An arginine on one of the target's helices offers a binder both a positive charge and a long side chain to lean against. It belongs to a small peptidoglycan-associated lipoprotein from Paenibacillus, and we approach it with a three-helix minibinder of 66 residues.

The target sequence: MRKLLLLALLVTLITGCSSNDREKAIDYLVKNQTNDVTVIVFGDKPSERSYIIDLQKNLQYINENLRTDNPIANVSYIDVSEKQQYNLEEIFKIQTYPHIIVFEKNQIVLEAQTPDEIVRFYEKEK

The starting binder: DEKLREALRRIVAKYAEDLKRNNPNGYDVMKEVARDGNRKELEDLIEVLVHMFPAARKIVREILGQ

Predicted starting complex, target first:
Amino acid sequence: MRKLLLLALLVTLITGCSSNDREKAIDYLVKNQTNDVTVIVFGDKPSERSYIIDLQKNLQYINENLRTDNPIANVSYIDVSEKQQYNLEEIFKIQTYPHIIVFEKNQIVLEAQTPDEIVRFYEKEK
Amino acid sequence: DEKLREALRRIVAKYAEDLKRNNPNGYDVMKEVARDGNRKELEDLIEVLVHMFPAARKIVREILGQ
Repeated sequence: MRKLLLLALLVTLITGCSSNDREKAIDYLVKNQTNDVTVIVFGDKPSERSYIIDLQKNLQYINENLRTDNPIANVSYIDVSEKQQYNLEEIFKIQTYPHIIVFEKNQIVLEAQTPDEIVRFYEKEK
Repeated sequence: DEKLREALRRIVAKYAEDLKRNNPNGYDVMKEVARDGNRKELEDLIEVLVHMFPAARKIVREILGQ
């Protein structure tokens, strides 16, 4: 009985992503992944130039100081108000913008709002 | 500021394929800044790019005298 409950819990965790669309959306989002990391920034309008520059500066810091052997090279900006193949707001339950998701392989390792949070995440991992 | 703009333009042009492949929106912003960016934007992106592509420091030296 206890083993069946553990199996059911594991299956529930896998299926708790609610649909085949979540798995397909993740595969789509990470398809160009390099060094096992993808950074996605979700916005409800085109990203401001200053935000994009600030993210690039924070990624440069990470790559030079925290991930020197395995730099973050794949970064995407998605405007969810434009036509999208998947309902990304619903799939990832995004409530505020900008919203950052960091994937390592196919797993979400961080959800954040600011580029500084990415730096802190990788500093803590060291 | 015209020297900074030329330096950024040349670095972005030289590494365009790598930038487009890995960070297409960042690439688009770099082109916009090369066209109409202020001094801070130009300096910030040149700094990012020379750390990403160390060989680009030669372009900075040729144009900016560094």

All structures and binding effects here come from a computer model, and none is measured.

That arginine, Arg49, initially forms salt bridges with the binder's Asp36 and Glu41. Further along the target's helical surface lie Ile52, Ile53, Gln56, Lys57, Gln60 and Glu64, and beside it runs a strand carrying Val75 and Tyr77. Each variant is built on the current lead, the best design so far, and compared with it.

What impact does E32K have on predicted binding strength?

Result: Predicted strength decreases. Glu32, on the binder's second helix, only grazes the target's Arg49, yet with lysine there the model finds no reliable placement for the binder. A positive charge so near the arginine probably repels it. We keep the starting design.

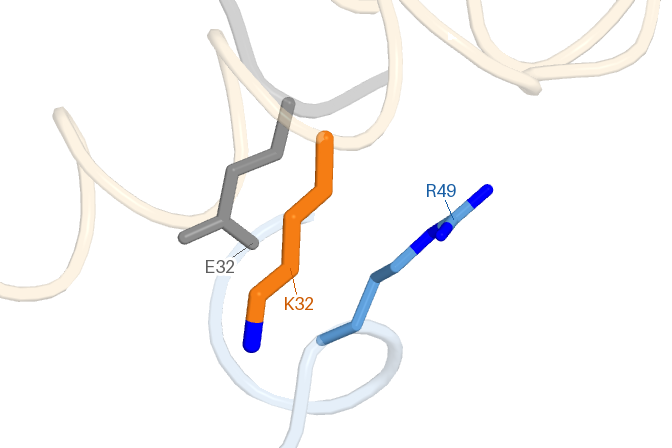
E32K near the target's Arg49, with the old side chain gray, the new one orange and target residues blue. Each close-up shows one of several predicted models, with close polar atoms joined by dashes; some don't hold up in repeat predictions, and the text doesn't count them.

True or false: N22P/N23H/D36A/V48A and the current lead are predicted to bind about equally?

Result: False; the variant is predicted to bind worse, and its position on the target is uncertain. In the lead, Asn22 hydrogen bonds backbone to backbone with the target's Val75, Asn23 hydrogen bonds to Gln56, Asp36 pairs with Arg49, and Val48 rests against Gln56 and Lys57. Proline restricts the backbone, while the alanines remove charge and bulk. Any of these could contribute.

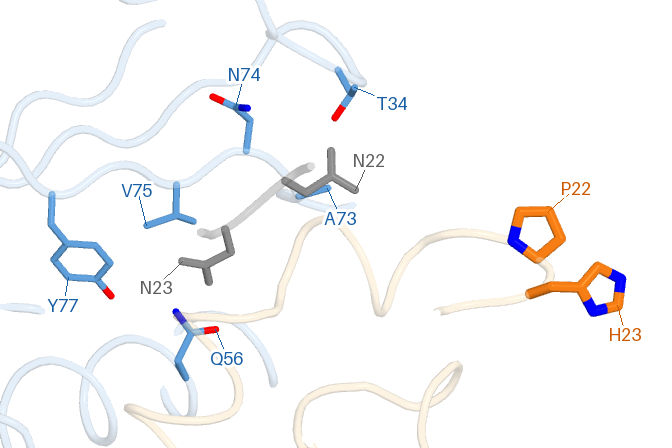
N22P and N23H laid onto the earlier design's pose, near the target's Gln56, Asn74 and Val75.

Could you say whether the binder is expected to attach better after N25Y/H51S?

Result: Yes, it attaches better in the model. On the second helix, Tyr25 gives up asparagine's hydrogen bond to the backbone of the target's Tyr77 but still packs against that residue, now with an aromatic ring. On the third, His51 lay against the target's Gln60 and Glu64, whereas Ser51 hydrogen bonds to both. Either change could supply the gain, and both go into the new lead.

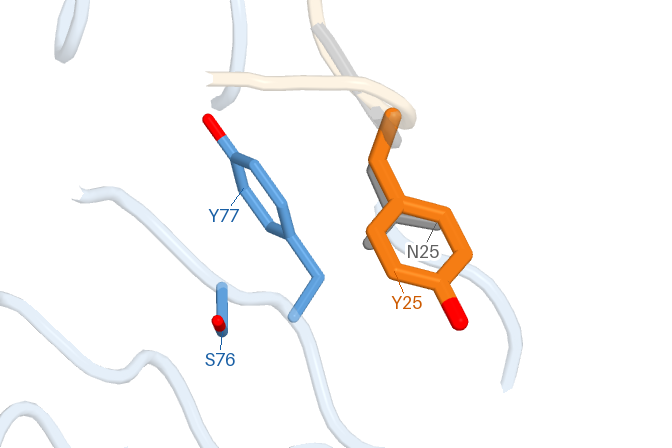
N25Y beside the target's Ser76 and Tyr77.

In the model, does N22F/G26L/V29L/M52L tighten or loosen the complex?

Result: It loosens the modelled complex. Phe22 touches the target's Ala73 but loses the backbone bond to Val75. Leu26 reaches the target's Gln56, Leu29 keeps valine's contacts with Arg49 and Ile52, and Leu52 loses methionine's faint touch on Gln60. The added hydrophobic bulk may be poor compensation for the lost strand bond, though no change is isolated.

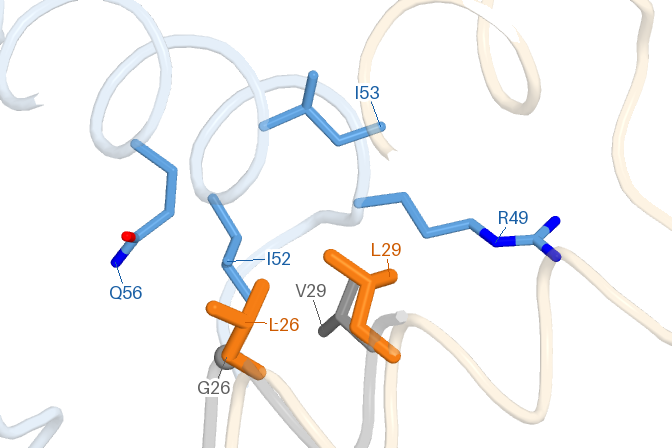
G26L and V29L facing the target's Arg49, Ile52, Ile53 and Gln56.

Should we worry that N23D/S51R might wreck predicted binding?

Result: No, predicted binding stays about the same. Asp23, in the binder's loop, keeps the hydrogen bond to the target's Gln56 and adds contact with Val75. Arg51 trades serine's hydrogen bonds for packing against the target's Gln60 and Glu64 and a salt bridge to the latter. One polar arrangement seems to substitute for another, and the lead stands.

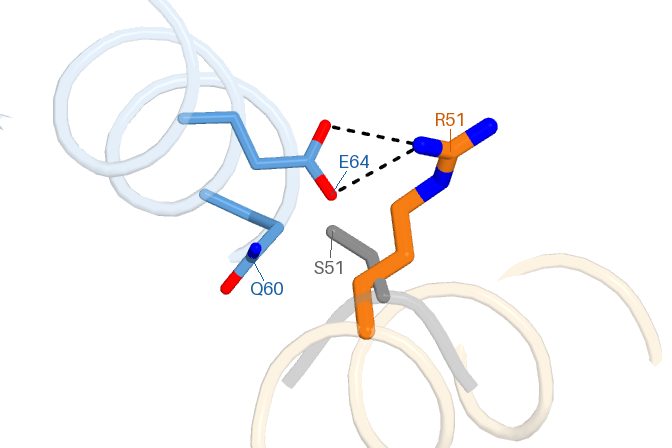
S51R beside the target's Gln60 and Glu64.

How does D36V affect computed binding strength?

Result: Computed strength falls. Valine in this binder loop cannot form aspartate's salt bridge and only brushes the target's Arg49. The binder's Val33 also slips off that arginine, although its Asn23 gains contact with the target's Val75. Since the change comes alone, it is good evidence that the negative charge is useful here.

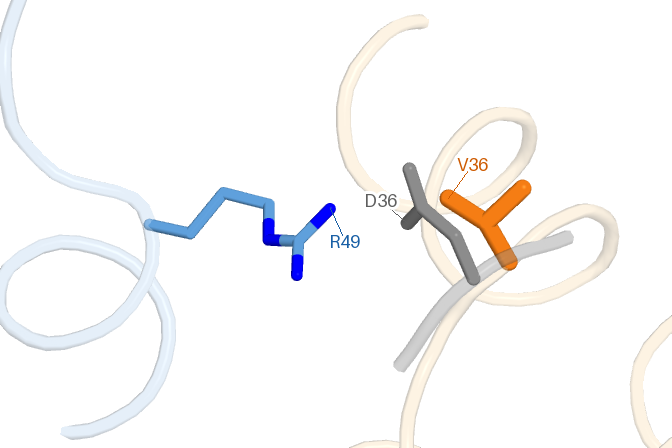
D36V next to the target's Arg49.

Here is a claim: V29I/S51P matches the current lead in predicted binding. Is it true?

Result: It is false; the variant is expected to bind worse. Ile29 meets the target's Arg49 and Ile52, just as valine does. Pro51 loses serine's hydrogen bonds and only skims the target's Gln60 and Glu64. Proline also tends to disrupt helices, making it the likelier cause, though the pair is not separated.

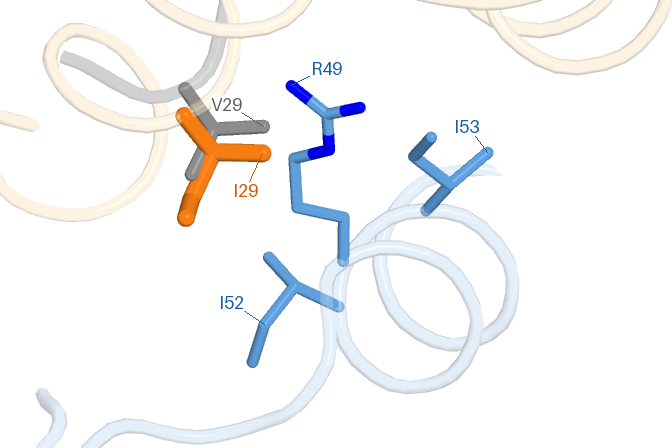
V29I against the target's Arg49, Ile52 and Ile53.

After R21K, does the modelled binder attach better than before?

Result: No, it is predicted to attach about as before. Neither arginine nor lysine at this first-helix position holds a steady contact with the target, and the charge is conserved. The lead stays.

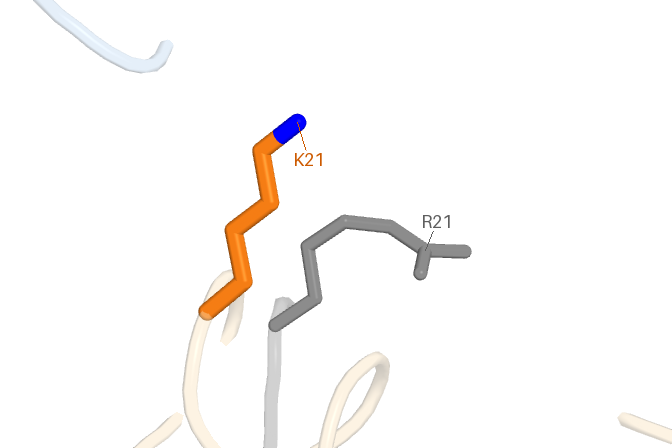
R21K, with no target residue close enough to be drawn.

Does M52Q tighten or loosen the computed complex?

Result: It tightens the computed complex by a large margin. The local contacts hardly explain why: Met52, on the third helix, grazes the target's Gln60, and Gln52 grazes Ala73. Elsewhere, however, the binder's Tyr25 gains packing against the target's Val41 and a hydrogen bond to Ser47, while the binder's Asn23 reaches the target's Val75. Glutamine may let the whole binder settle differently. This variant becomes the lead.

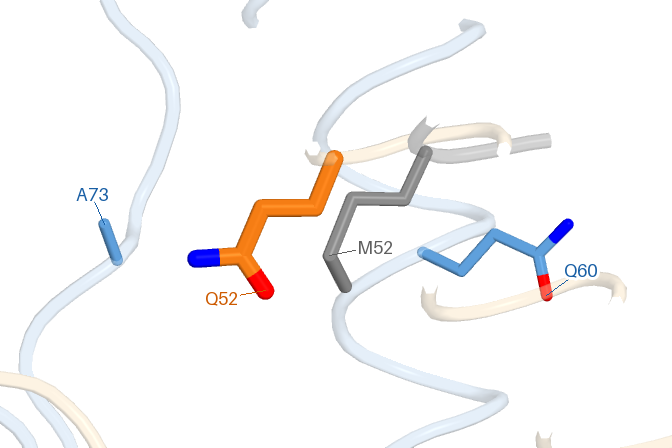
M52Q near the target's Gln60 and Ala73.

Is there reason to fear for predicted binding with R21K/N22H?

Result: No, the model expects it to improve. His22 preserves the backbone bond to the target's Val75 and adds packing against Asn74. Lys21 now touches the target's Asn32, where arginine had no steady partner. R21K alone made little difference in an earlier lead, which points toward histidine, but the two may cooperate. Both are carried forward.

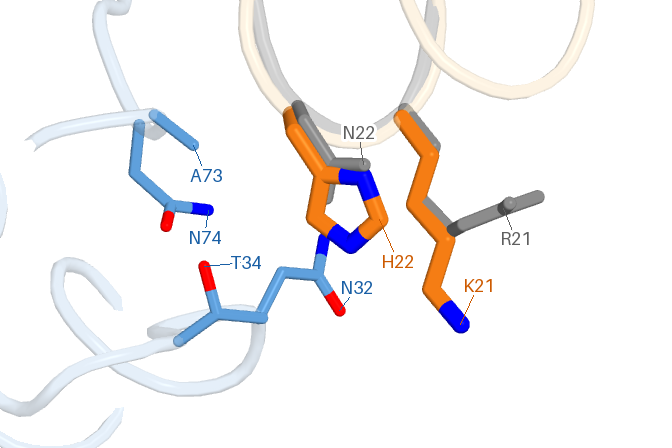
R21K and N22H near the target's Asn32, Thr34, Ala73 and Asn74.

What does Y25L/D36T/E41R/E47T do to predicted binding strength?

Result: Predicted strength drops sharply, and no dependable pose emerges. In the lead, Tyr25 nestles among the target's Val41, Ser47, Ile52, Leu55 and Val75 through Tyr77, a space leucine probably fills less well. The variant also removes the Asp36 and Glu41 partners of the target's Arg49 and puts a positive charge in place of the latter. The binder's Glu47 had only a marginal contact. Several losses plausibly add up.

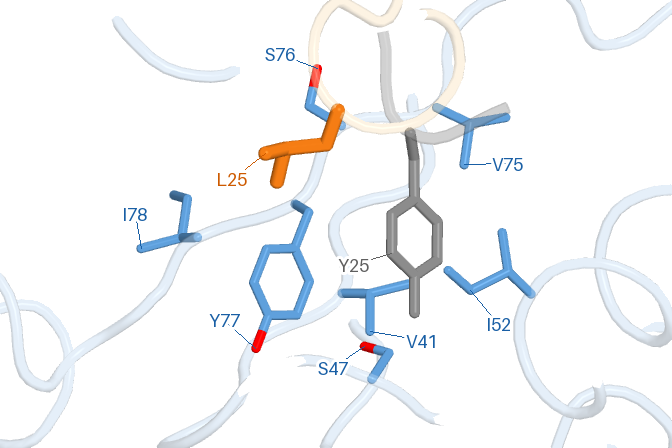
Y25L laid onto the earlier design's pose, among the target's Val41, Ser47, Ile52, Val75 and Tyr77.

True or false: P24L/E32D binds about as well as the current lead in the model?

Result: False; it is predicted to bind far worse. Pro24, at the start of the second helix, rests on the target's Ser76, a contact leucine loses. The lead's Glu32 now forms a salt bridge with the target's Arg49, which the shorter aspartate scarcely reaches. The binder's Lys21 and His22 also lose their contacts, so proline may help position this stretch of backbone.

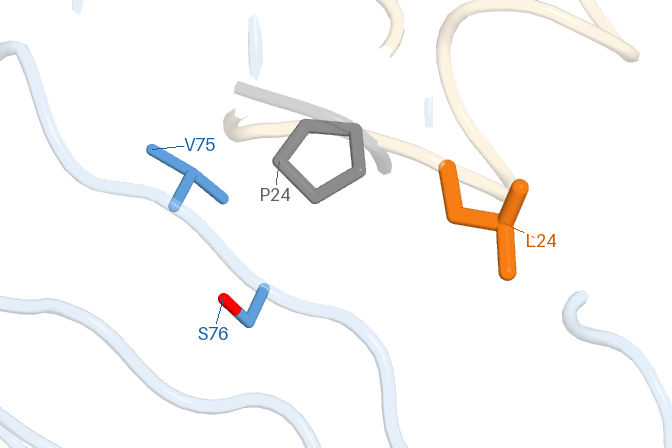
P24L beside the target's Val75 and Ser76.

Can you say whether Q52M is expected to improve attachment?

Result: No, predicted attachment is far weaker. Neither residue touches the target steadily here. Yet with methionine restored, the binder's Tyr25 loses packing against the target's Val41 and Leu55, despite gaining a bond to the backbone of Ser47, and the binder's Lys21 leaves the target's Asn32. The model thus prefers glutamine in both directions of the swap, apparently through an indirect effect.

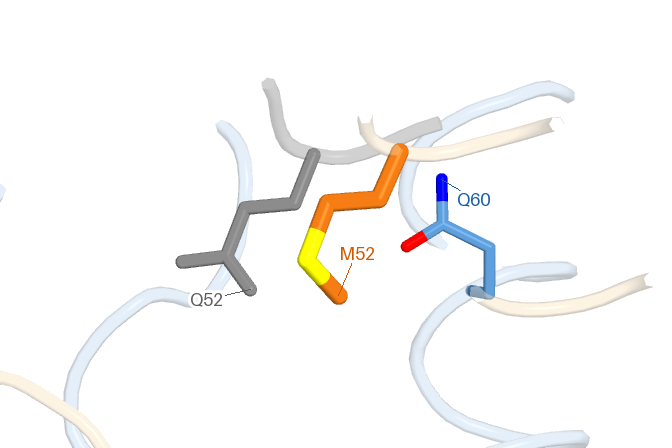
Q52M near the target's Gln60.

Is the modelled complex tighter or looser with H22N/Y25L?

Result: It is much looser in the model. Asn22 keeps the backbone bond to the target's Val75 but loses Asn74. Leu25 still touches the target's Val41, Ile52 and Tyr77, but lacks tyrosine's wider packing and its hydrogen bonds to Ser47 and Val75. The binder's Lys21 contact and Glu32 salt bridge disappear too. Both rings seem useful, although their shares cannot be separated.

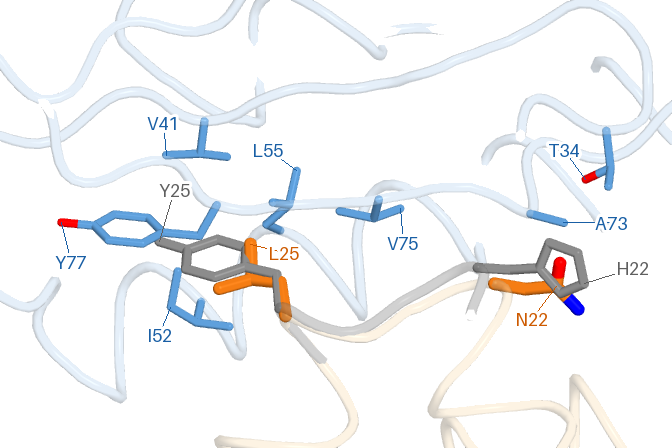
H22N and Y25L among the target's Thr34, Val41, Ile52, Leu55, Val75 and Tyr77.

Should M30P/V48M make us nervous about predicted binding?

Result: Yes, binding is predicted to worsen greatly. Met48 meets the target's Gln56, Lys57 and Gln60, as valine does, and Pro30 gives up only a faint touch on Gln56. Further away, the binder's Lys21 and His22 lose their contacts, including the strand bond. Proline within the second helix may distort it, though the longer methionine could also shift the binder.

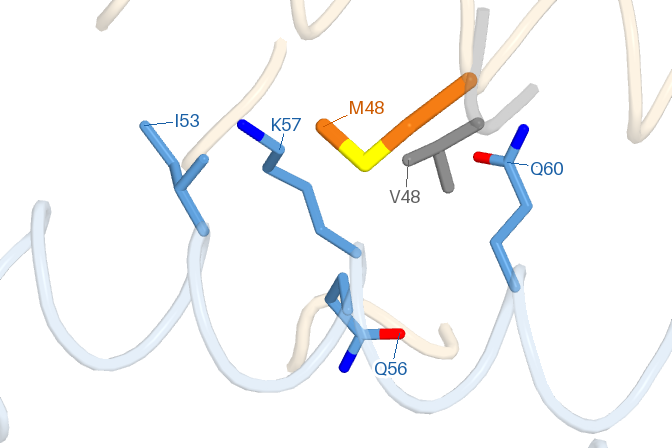
V48M facing the target's Ile53, Gln56, Lys57 and Gln60.

What is the impact of H22Q/D36V on modelled binding strength?

Result: Modelled strength decreases steeply. Gln22 retains the backbone bond to the target's Val75 but leans on Ala73 instead of Asn74, and Val36 again forfeits the salt bridge to Arg49. The binder's Lys21, Pro24 and Tyr25 each lose some packing. D36V was already unfavorable alone, so we cannot tell how much glutamine costs.

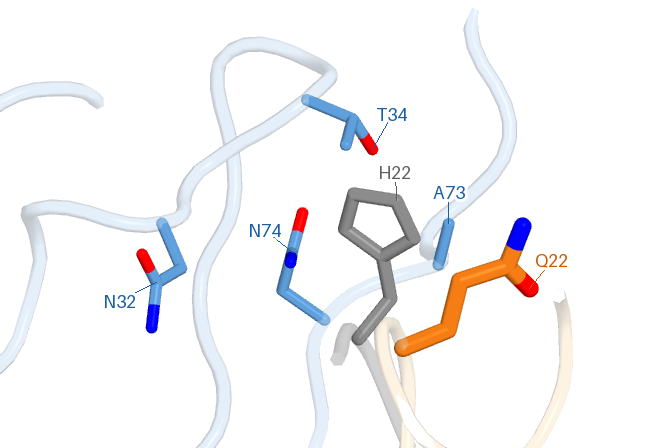
H22Q near the target's Asn32, Thr34, Ala73 and Asn74.

Suppose we claim that E32I/E47Q and the current lead have about equal predicted affinity. True or false?

Result: True, they are predicted to bind about equally. Ile32 replaces the salt bridge to the target's Arg49 with packing, and Gln47 gains a hydrogen bond to Gln60 involving backbone. The binder's Val29 picks up the target's Ile53, while its Val33 leaves Arg49. These exchanges may balance, suggesting that binder position 32 can do without a negative charge. The lead is unchanged.

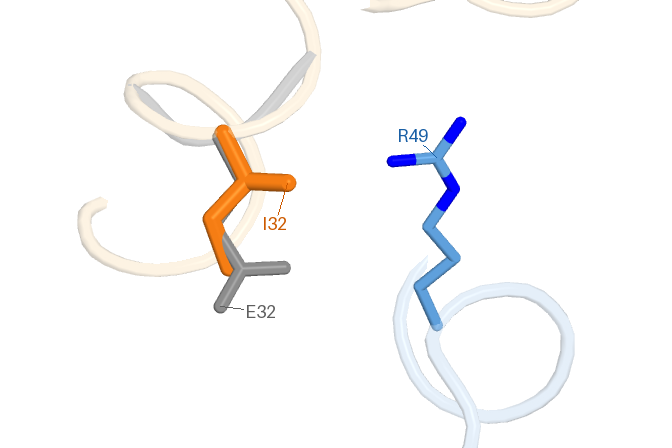
E32I against the target's Arg49.

Would you expect the modelled binder to attach better after R5Y/K14E/E47D/L49G?

Result: Yes, it is predicted to attach better, for reasons the contacts leave unclear. Binder positions 5, 14 and 49 have no steady target contact before or after, and Asp47 only skirts the target's Lys57 and Gln60. The binder's Val29 and Val48 even lose some packing. Its Lys40 no longer sits close to the target's Lys57, which may ease repulsion, but no single change can take credit. All four are kept.

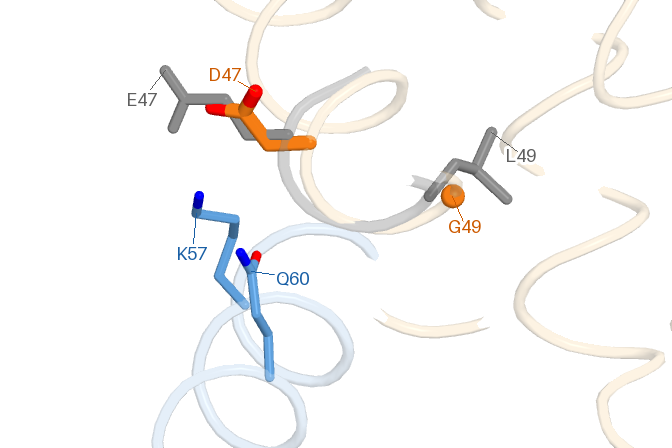
E47D and L49G near the target's Lys57 and Gln60.

This variant is the best overall, with a confidently modelled interface and far better predicted binding than the start: DEKLYEALRRIVAEYAEDLKKHNPYGYDVMKEVARDGNRKELEDLIDVGVSQFPAARKIVREILGQ

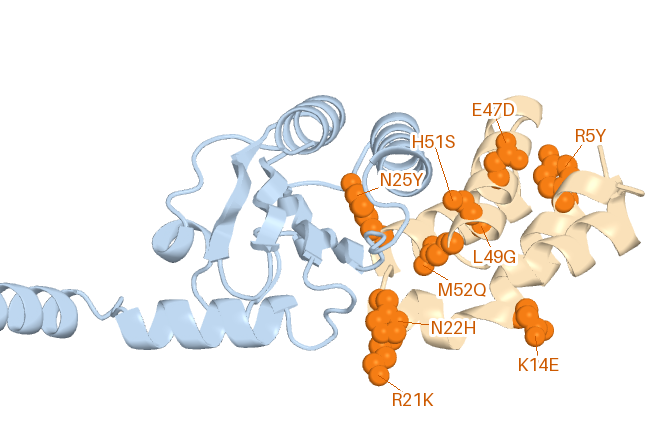
The whole final complex, with the target pale blue, the binder pale orange and side chains that differ from the start as orange spheres.

What, then, does this target want? Along its strand, the predictions favor a binder backbone that hydrogen bonds to Val75, with histidine at binder position 22 against Asn74 and proline at 24 against Ser76. They favor tyrosine at 25, whose ring packs between the target's strand and helix while the residue hydrogen bonds to Ser47.

Around the target's Arg49, they favor acidic partners, most clearly Asp36, accompanied by Glu41 and either glutamate or a packing side chain at 32. Along the target's helical surface, the best design places Val29, Leu45 and Val48 against Ile52, Ile53, Gln56 and Lys57, and pairs Asp44 with Lys57. Binder position 51 suits a polar partner for the target's Gln60 and Glu64, and position 52 strongly prefers glutamine to methionine despite making little contact.

The predictions argue against positive charge beside the target's Arg49 and against removing the binder's Asp36. Variants that shrink Tyr25, lose the strand bond or put proline at binder position 30 or 51 also fare poorly in the model, though those warnings rest on combined changes.